User: A phenylalanine sits on a helix among acidic residues in this plasmid stabilization protein from Verrucomicrobiota, the target for a nanobody.

The target sequence is MKSQPVEYLERIEDDLLQAFDFYDSWLADGAEKFTEKFDDAIRWIEWNPELYPKKYRFYRRVILQRSYYAVYYVIEERVTTVVAVLDMRQEPKRIRQMLEARRKLLRAKRNQKWRR

The starting nanobody is EVQLLESGGGLVQPGGSLRLSCAASGRLRVIWTMAWFRQAPGKERELVSEISIIGRTNYADSVKGRFTISRDNSKNTLYLQMNSLKPEDTAVYYCNAILVSRSSKSSYWGQGTLVTVSS

Computed backbone of the complex, before any changes:
């Protein structure tokens, strides 16, 4: 697998704001520290989308270093799409349910984009 | 203190192109949104385009298809590629950034760069 660009579901903005609020509530410069870890992970995903393992079906996960949060993404033909940024301490069933809901959004986005 | 410095403005003929840049420096926090605004003589400042931390963009109707906004988060730099320029694009173009820290958002503005589109 060679490098390819990273795209995001629009819902990722909500995920990022939640992570910012969480980290700012108990760490000095929490949002900044989280963003550094997030940006670093995205650069690695862009460089090699297959770097991190599949953890549920085709969803791959990178655990942000020294963090409770993980980035979930899928590899598509020409882009890699971040579908969720979630606190891993949630029950695995809830995480799977969220990923499936996000997949529906991604599929709708792709059908809408390529419809004739 | 956060500083935004625009560059790339100038005089160009109708149909021409310019590329604006805005470099953010200082004590940077999380840059949530960056945007270009413009103000022509006798008019109110108006949004030209904005781009979020995840690259989601919005454009004023008057510039869609002609202008392209982009940002390089690694360099904290915002760009505006302006093609097919028209006299009505003549304005001072301002860079805007919204930063997020400790559950609050702060807005910062550059000093502006003049774009003149004239024969």
């Amino acid at each position: 697998m060679k490098s390819q660009p990273v795209e995001y579901l629009e819902r990722i903005e909500d995920d990022l704001l939640q992570a910012f609020d969480f980290y700012d509530s108990w760490l000095a410069d929490g949002a900044e520290k989280f963003t550094e870890k997030f940006d670093d992970a995205i650069r690695w995903i862009e460089w090699n989308p297959e770097l991190y393992p599949k953890k549920y079906r085709f969803y791959r996960r990178v655990i942000l270093q020294r963090s409770y949060y993980a980035v979930y993404y899928v590899i598509e033909e020409r882009v890699t799409t971040v579908v969720a940024v979630l606190d891993m301490r949630q029950e695995p069933k809830r995480i799977r349910q969220m990923l499936e809901a996000r997949r529906k959004l991604l599929r709708a986005k792709r059908n809408q984009k390529w419809r004739r | 203190e956060v500083q935004l410095l625009e560059s790339g403005g100038g005089l160009v003929q109708p149909g021409g192109s310019l590329r604006l840049s805005c470099a953010a420096s200082g004590r940077l926090r999380v840059i949530w949104t960056m945007a270009w605004f413009r103000q022509a003589p006798g008019k109110e400042r108006e949004l030209v385009s904005e781009i979020s931390i995840i690259g989601r963009t919005n454009y004023a109707d008057s510039v869609k298809g002609r202008f392209t906004i982009s940002r390089d988060n690694s360099k904290n730099t915002l760009y505006l590629q302006m093609n097919s320029l028209k006299p009505e694009d003549t304005a001072v173009y301002y860079c805007n950034a919204i930063l997020v820290s400790r559950s609050s958002k702060s807005s910062y503005w550059g000093q502006g760069t003049l774009v003149t589109v004239s024969s």

Where do they meet?

Expert: All structures and outcomes here are predicted, not measured. Numbering runs sequentially along each chain. The nanobody's CDR1 loop covers target Phe20, CDR2 meets Tyr8, Glu10 and Glu13, and CDR3 reaches Asp21 and Asp24.

User: Does changing the nanobody's valine 30 to phenylalanine improve affinity?

Expert: No, predicted affinity is far poorer. In CDR1, valine nestles against target Phe20, Ala31 and Glu32. The ring keeps only Ala31, and polar links to Asp21 and Asp29 disappear, suggesting it is too bulky. The starting design remains the current lead.

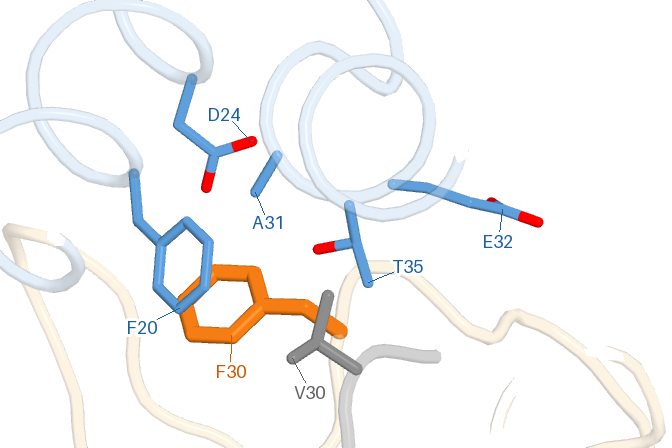
Valine 30 to phenylalanine near target Phe20, Ala31 and Glu32, with the old side chain gray, the new orange and target residues blue. These views use one predicted model apiece and draw its polar contacts as dashes; a bond that most other predictions lack is treated as absent in the text.

User: Is binding improved by serine 101 to glycine?

Expert: Yes, modelled binding improves, making this the current lead. Either CDR3 residue only grazes target Asp24, but the nanobody's Val100 now rests on target Phe20. Glycine's small size or backbone freedom may let the loop settle closer.

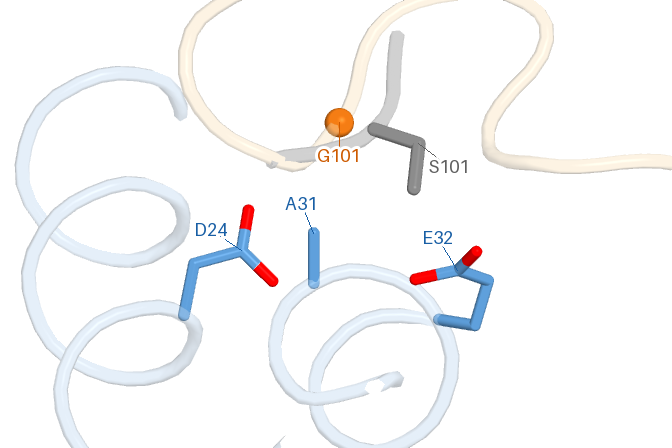
Serine 101 to glycine near target Asp24, Ala31 and Glu32.

User: Would arginine 27 to tyrosine with arginine 102 to asparagine strengthen the grip?

Expert: No, predicted binding stays roughly level, so neither is kept. Tyrosine in CDR1 gains a hydrogen bond to target Asp29, while asparagine in CDR3 keeps a backbone hydrogen bond to Asp24 but loses arginine's other contacts there. The effects may cancel.

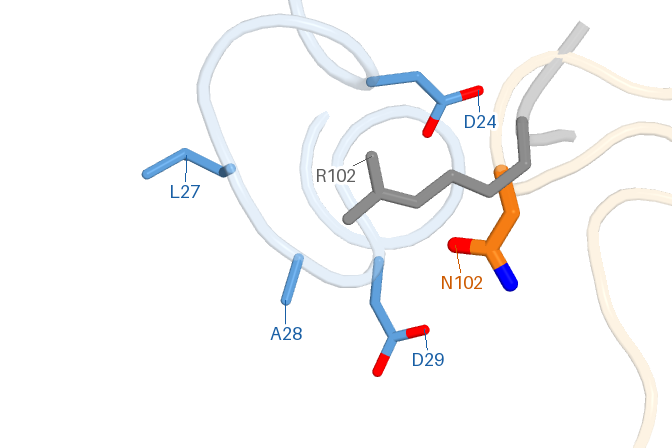
Arginine 102 to asparagine near target Asp24 and Asp29.

User: Will leucine 99 to isoleucine with arginine 102 to serine engage the target more strongly?

Expert: No, less strongly in the prediction, so the current lead stands. Neither residue at 99 touches the target steadily. Serine keeps only the backbone bond to target Asp24, and the nanobody's Val100 leaves Phe20. Either substitution could be responsible.

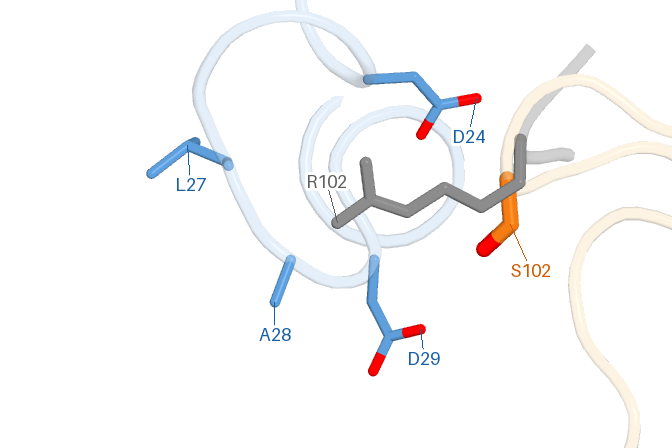
Arginine 102 to serine near target Asp24 and Asp29.

User: Would you expect tryptophan 32 to phenylalanine with serine 103 to asparagine to loosen the hold?

Expert: No, the computed hold tightens, and both enter the current lead. The smaller CDR1 ring gives up target Leu16 but still covers Glu13, Leu17 and Phe20. Asparagine adds a backbone hydrogen bond to Asp24, which serine only brushed. The nanobody's Val100 gains target Leu17, though its Arg102 loses a bond to Asp24. Credit belongs to the pair.

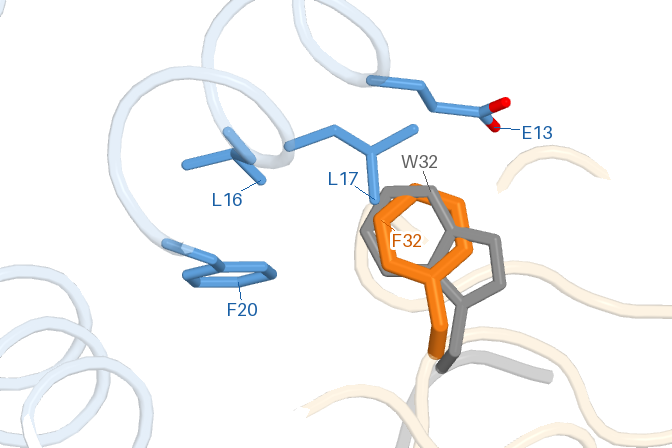
Tryptophan 32 to phenylalanine near target Glu13, Leu16, Leu17 and Phe20.

User: Does valine 30 to leucine with phenylalanine 32 to histidine give better affinity?

Expert: No, predicted affinity is far poorer, with no reliable docking arrangement, and both are dropped. The original residues both lie against target Phe20. Leucine may crowd that patch, or histidine may be too polar for it.

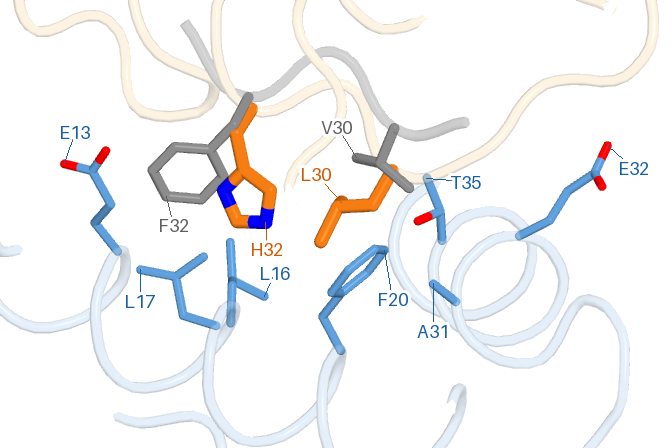
Valine 30 to leucine and phenylalanine 32 to histidine near target Leu17, Phe20 and Ala31.

User: Is binding improved by serine 52 to alanine with arginine 56 to lysine?

Expert: No, modelled binding declines, so the current lead stays. Alanine lacks the hydroxyl that hydrogen-bonds to target Glu13. Arginine's broad charged tip forms salt bridges with Glu10 and Glu13, whereas lysine holds only Glu10. Glu13 thus loses both CDR2 polar partners, a likely cause.

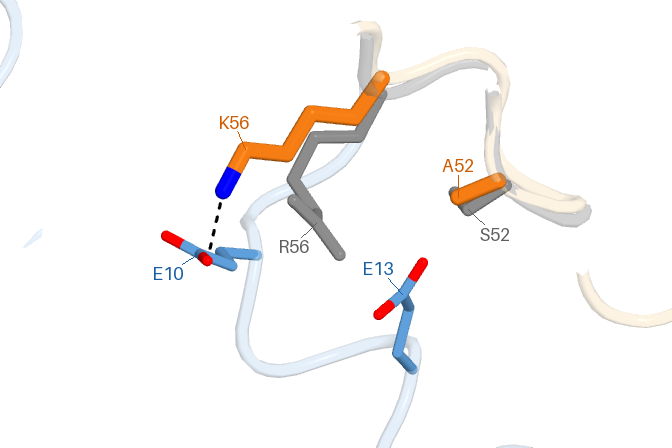
Serine 52 to alanine and arginine 56 to lysine near target Glu10 and Glu13.

User: Would phenylalanine 32 to tyrosine with isoleucine 54 to tyrosine strengthen the grip?

Expert: No, the predicted grip weakens sharply, and neither is kept. Position 32 retains target Leu17 but loses Glu13 and Phe20. Position 54, in CDR2, keeps Tyr8 but trades Ile12 and Glu13 for Leu16. Added bulk or hydroxyls may disturb the fit.

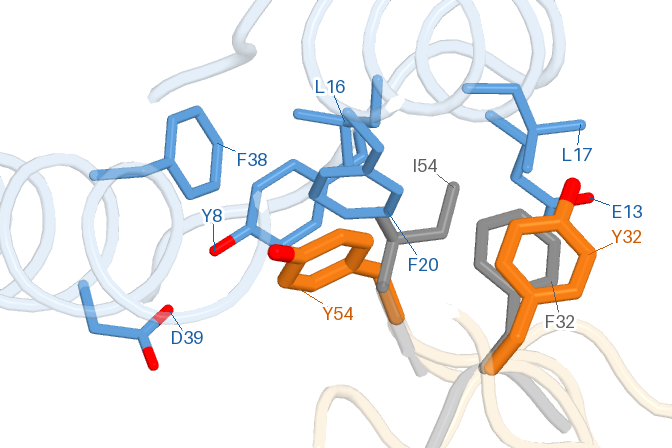
Tyrosines replacing phenylalanine 32 and isoleucine 54 near target Tyr8, Leu16, Leu17 and Phe20.

User: Will arginine 56 to asparagine engage the target more strongly?

Expert: No, it is predicted to engage less strongly, so arginine stays. A hydrogen bond to target Glu13 replaces the salt bridges to Glu10 and Glu13. This lone substitution suggests that length and positive charge matter here.

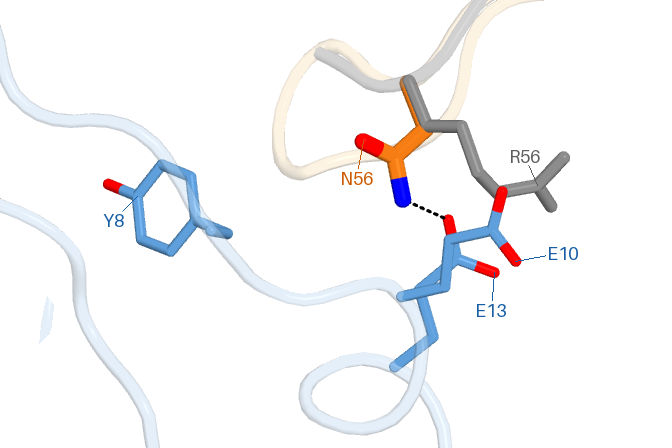
Arginine 56 to asparagine near target Tyr8, Glu10 and Glu13.

User: Would you expect isoleucine 54 to lysine to loosen the hold?

Expert: Yes, the computed hold loosens greatly, with no dependable placement, so isoleucine stays. It lies against target Tyr8, Ile12 and Glu13. Despite the nearby acids, this spot appears to need hydrophobic packing more than charge.

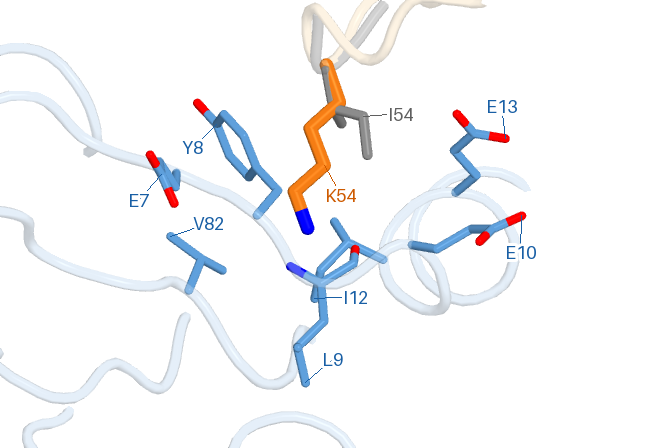
Isoleucine 54 to lysine, overlaid on the earlier design's pose, near target Tyr8, Ile12 and Glu13.

User: Does isoleucine 53 to valine with arginine 102 to lysine give better affinity?

Expert: No, predicted affinity is poorer, and both are dropped. Lysine preserves the backbone bond to target Asp24 and the salt bridge arginine now makes with Asp29. Valine in CDR2 loses a faint touch on Phe20, and the nanobody's Val100 leaves Leu17. These small shifts give no clear explanation.

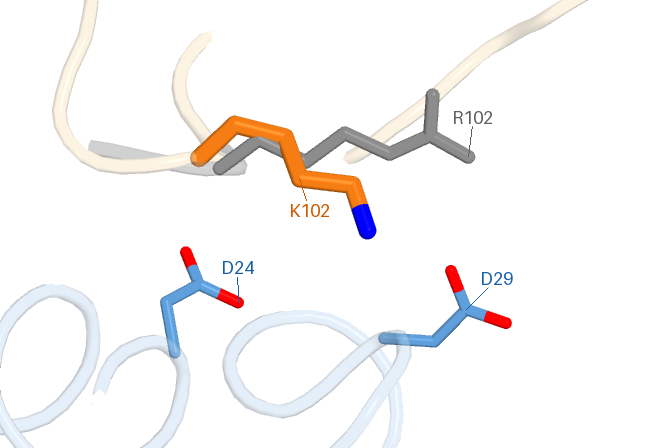
Arginine 102 to lysine near target Asp24 and Asp29.

User: Is binding improved by isoleucine 54 to valine with asparagine 103 to tyrosine?

Expert: No, modelled binding declines steeply, leaving the current lead unchanged. The shorter valine loses target Ile12, and tyrosine loses the backbone bond to Asp24. The nanobody's Arg29 gains salt bridges to target Asp24 and Glu32, apparently without compensating.

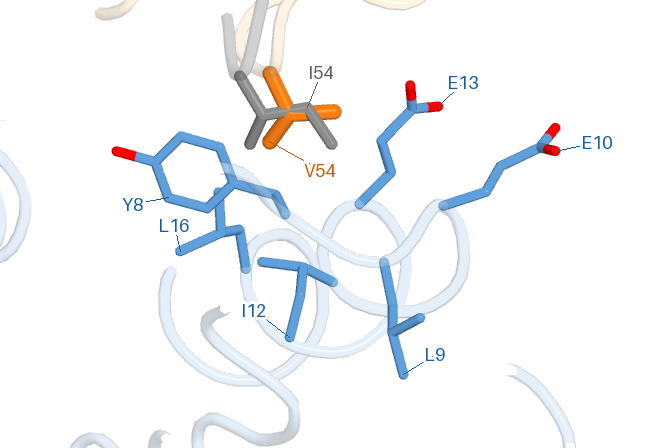
Isoleucine 54 to valine near target Tyr8, Ile12 and Glu13.

User: Would asparagine 103 to lysine strengthen the grip?

Expert: No, predicted binding is about the same, so asparagine stays. Lysine rests against target Asp24 in place of the backbone bond and forms no salt bridge. The position seems to tolerate the charge without profiting from it.

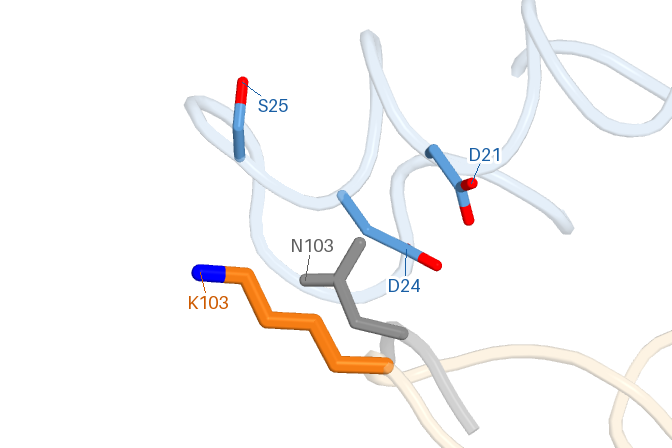
Asparagine 103 to lysine near target Asp21, Asp24 and Ser25.

User: Will glycine 101 back to serine engage the target more strongly?

Expert: No, far less strongly in the prediction, so glycine stays. Both skim target Asp24, and a faint contact moves from Ala31 to Glu32. That hardly explains the drop, which may reflect loop shape.

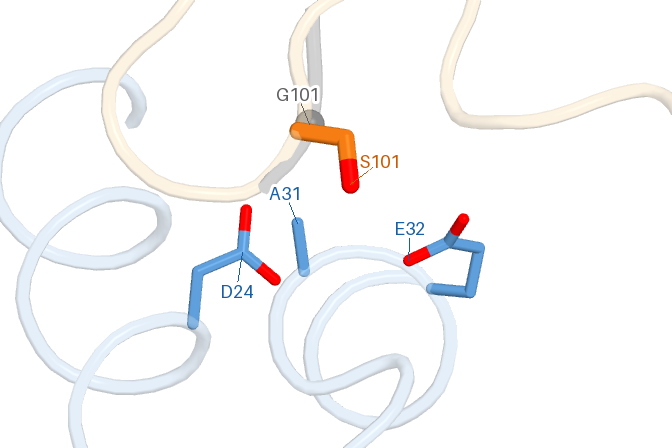
Glycine 101 to serine near target Asp24, Ala31 and Glu32.

User: Would you expect threonine 33 to alanine with arginine 102 to asparagine to loosen the hold?

Expert: No, the computed hold tightens, and both join the current lead. Position 33 in CDR1 makes no steady target contact either way. Asparagine keeps the backbone bond to target Asp24 but gives up the Asp29 salt bridge. The nanobody's Ile53 now presses on target Phe20 and its Asn103 bonds to Ser25, although Val100 leaves Leu17. The loops may be reseating, but this round cannot separate the substitutions.

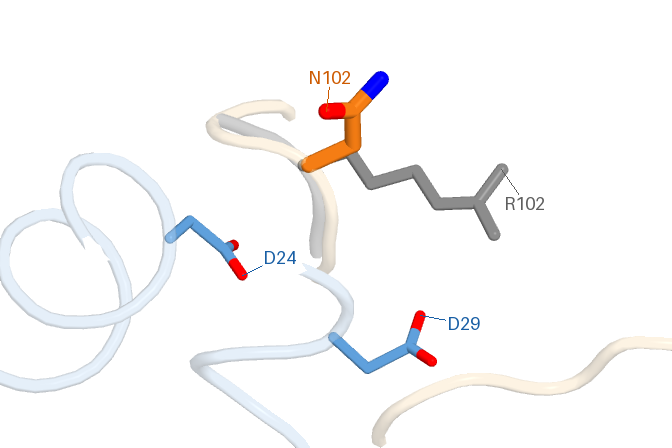
Arginine 102 to asparagine near target Asp24 and Asp29.

User: Does phenylalanine 32 to isoleucine with serine 52 to alanine give better affinity?

Expert: No, predicted affinity is far poorer, and neither is kept. Isoleucine still meets target Leu17 and Phe20 but loses Glu13, while alanine removes a hydrogen bond to that same glutamate. Again, weaker contact with Glu13 is a plausible cause.

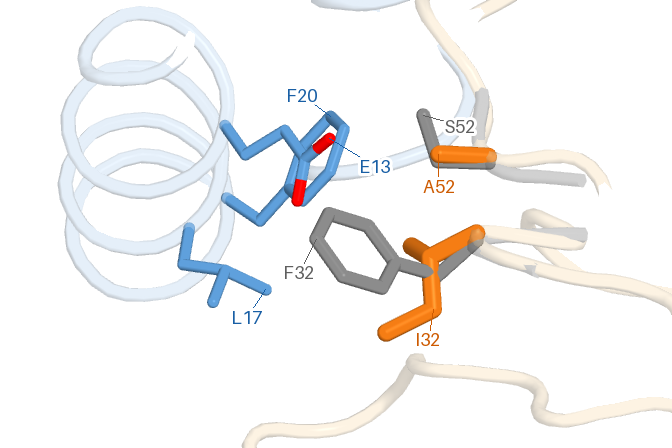
Phenylalanine 32 to isoleucine and serine 52 to alanine near target Glu13, Leu17 and Phe20.

User: Is binding improved by arginine 56 to serine with asparagine 103 to glycine?

Expert: No, modelled binding declines, so the current lead stands. Serine forfeits the salt bridges to target Glu10 and Glu13, and glycine loses hydrogen bonds to Asp21, Asp24 and Ser25. Either loss could contribute.

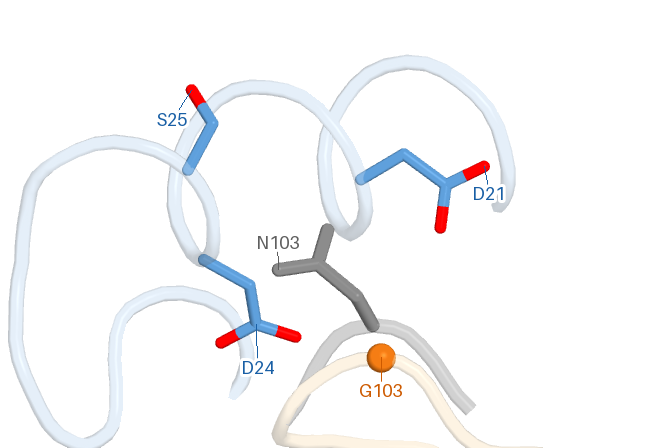
Asparagine 103 to glycine near target Asp21, Asp24 and Ser25.

User: Would glycine 101 to isoleucine strengthen the grip?

Expert: No, the predicted grip is much weaker, so glycine stays. Isoleucine loses the light touches on target Asp24 and Ala31, and the nanobody's Asn103 loses its bonds to Asp21 and Ser25. The branched side chain probably distorts CDR3.

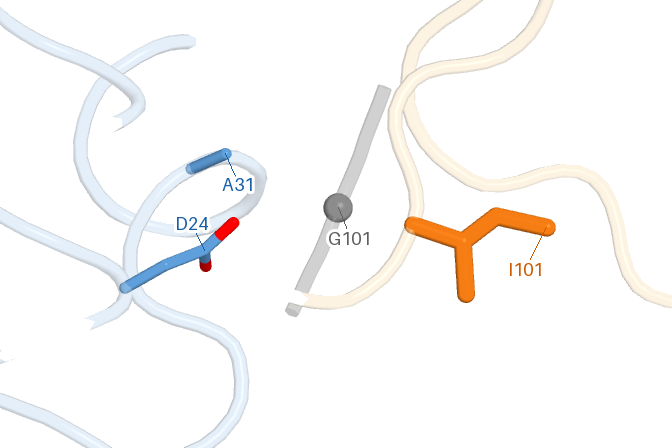
Glycine 101 to isoleucine near target Asp24 and Ala31.

User: Will arginine 27 to lysine with glycine 101 to alanine engage the target more strongly?

Expert: No, it is predicted to engage far less strongly, and both are dropped. Arginine now forms salt bridges with target Asp29 and Glu32, whereas lysine finds no steady partner. Alanine loses the touch on Ala31. The result fits a preference for glycine, but lysine may contribute.

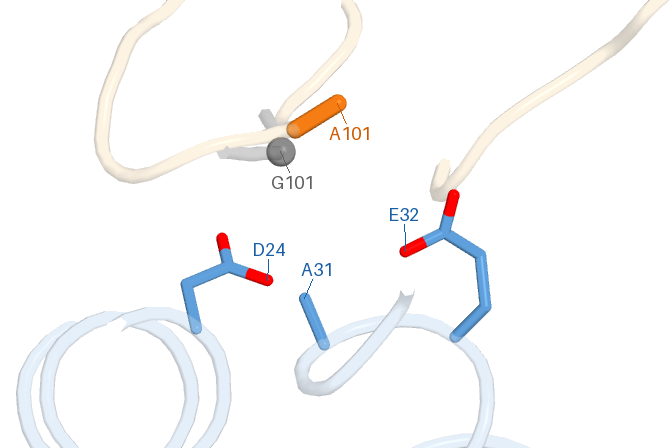
Glycine 101 to alanine near target Asp24, Ala31 and Glu32.

User: Which design is best overall?

Expert: The one carrying tryptophan 32 to phenylalanine, threonine 33 to alanine, serine 101 to glycine, arginine 102 to asparagine and serine 103 to asparagine. It is predicted to bind far better than the start, with a confidently modelled interface.

Its sequence is EVQLLESGGGLVQPGGSLRLSCAASGRLRVIFAMAWFRQAPGKERELVSEISIIGRTNYADSVKGRFTISRDNSKNTLYLQMNSLKPEDTAVYYCNAILVGNNSKSSYWGQGTLVTVSS

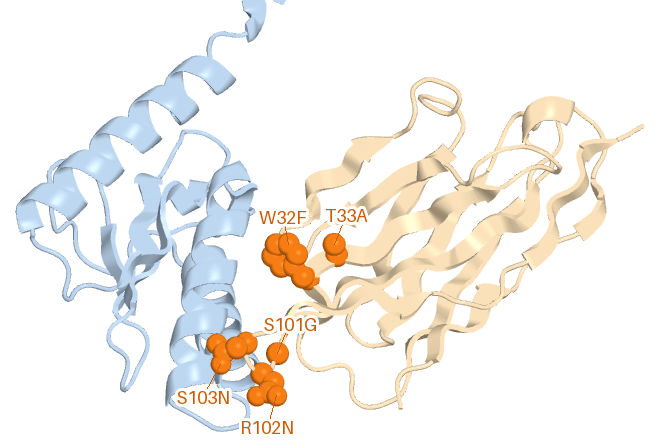
The final complex, with the target pale blue, the nanobody pale orange and side chains that differ from the start as orange spheres.

User: What does this target want from a binder?

Expert: The predictions favor closely fitted hydrophobic residues bordered by polar ones. The nanobody's Val30, Phe32, Ile53 and Val100 gather around target Phe20, and its Ile54 lies against Tyr8. Among the target's acids, Glu13 takes a hydrogen bond from Ser52, Glu10 and Glu13 pair with Arg56, and Asp29 and Glu32 pair with Arg27. In CDR3, Gly101 appears to let Asn102 and Asn103 hydrogen-bond along target Asp21 to Ser25.

The predictions argue against a bulky ring at nanobody position 30, lysine at 54, a short neutral residue at 56 and any side chain tried at 101. Paired substitutions also caution against replacing Phe32 or Ser52. Even on this acidic surface, positive charge seems to help only where it can reach a partner without disrupting the packing.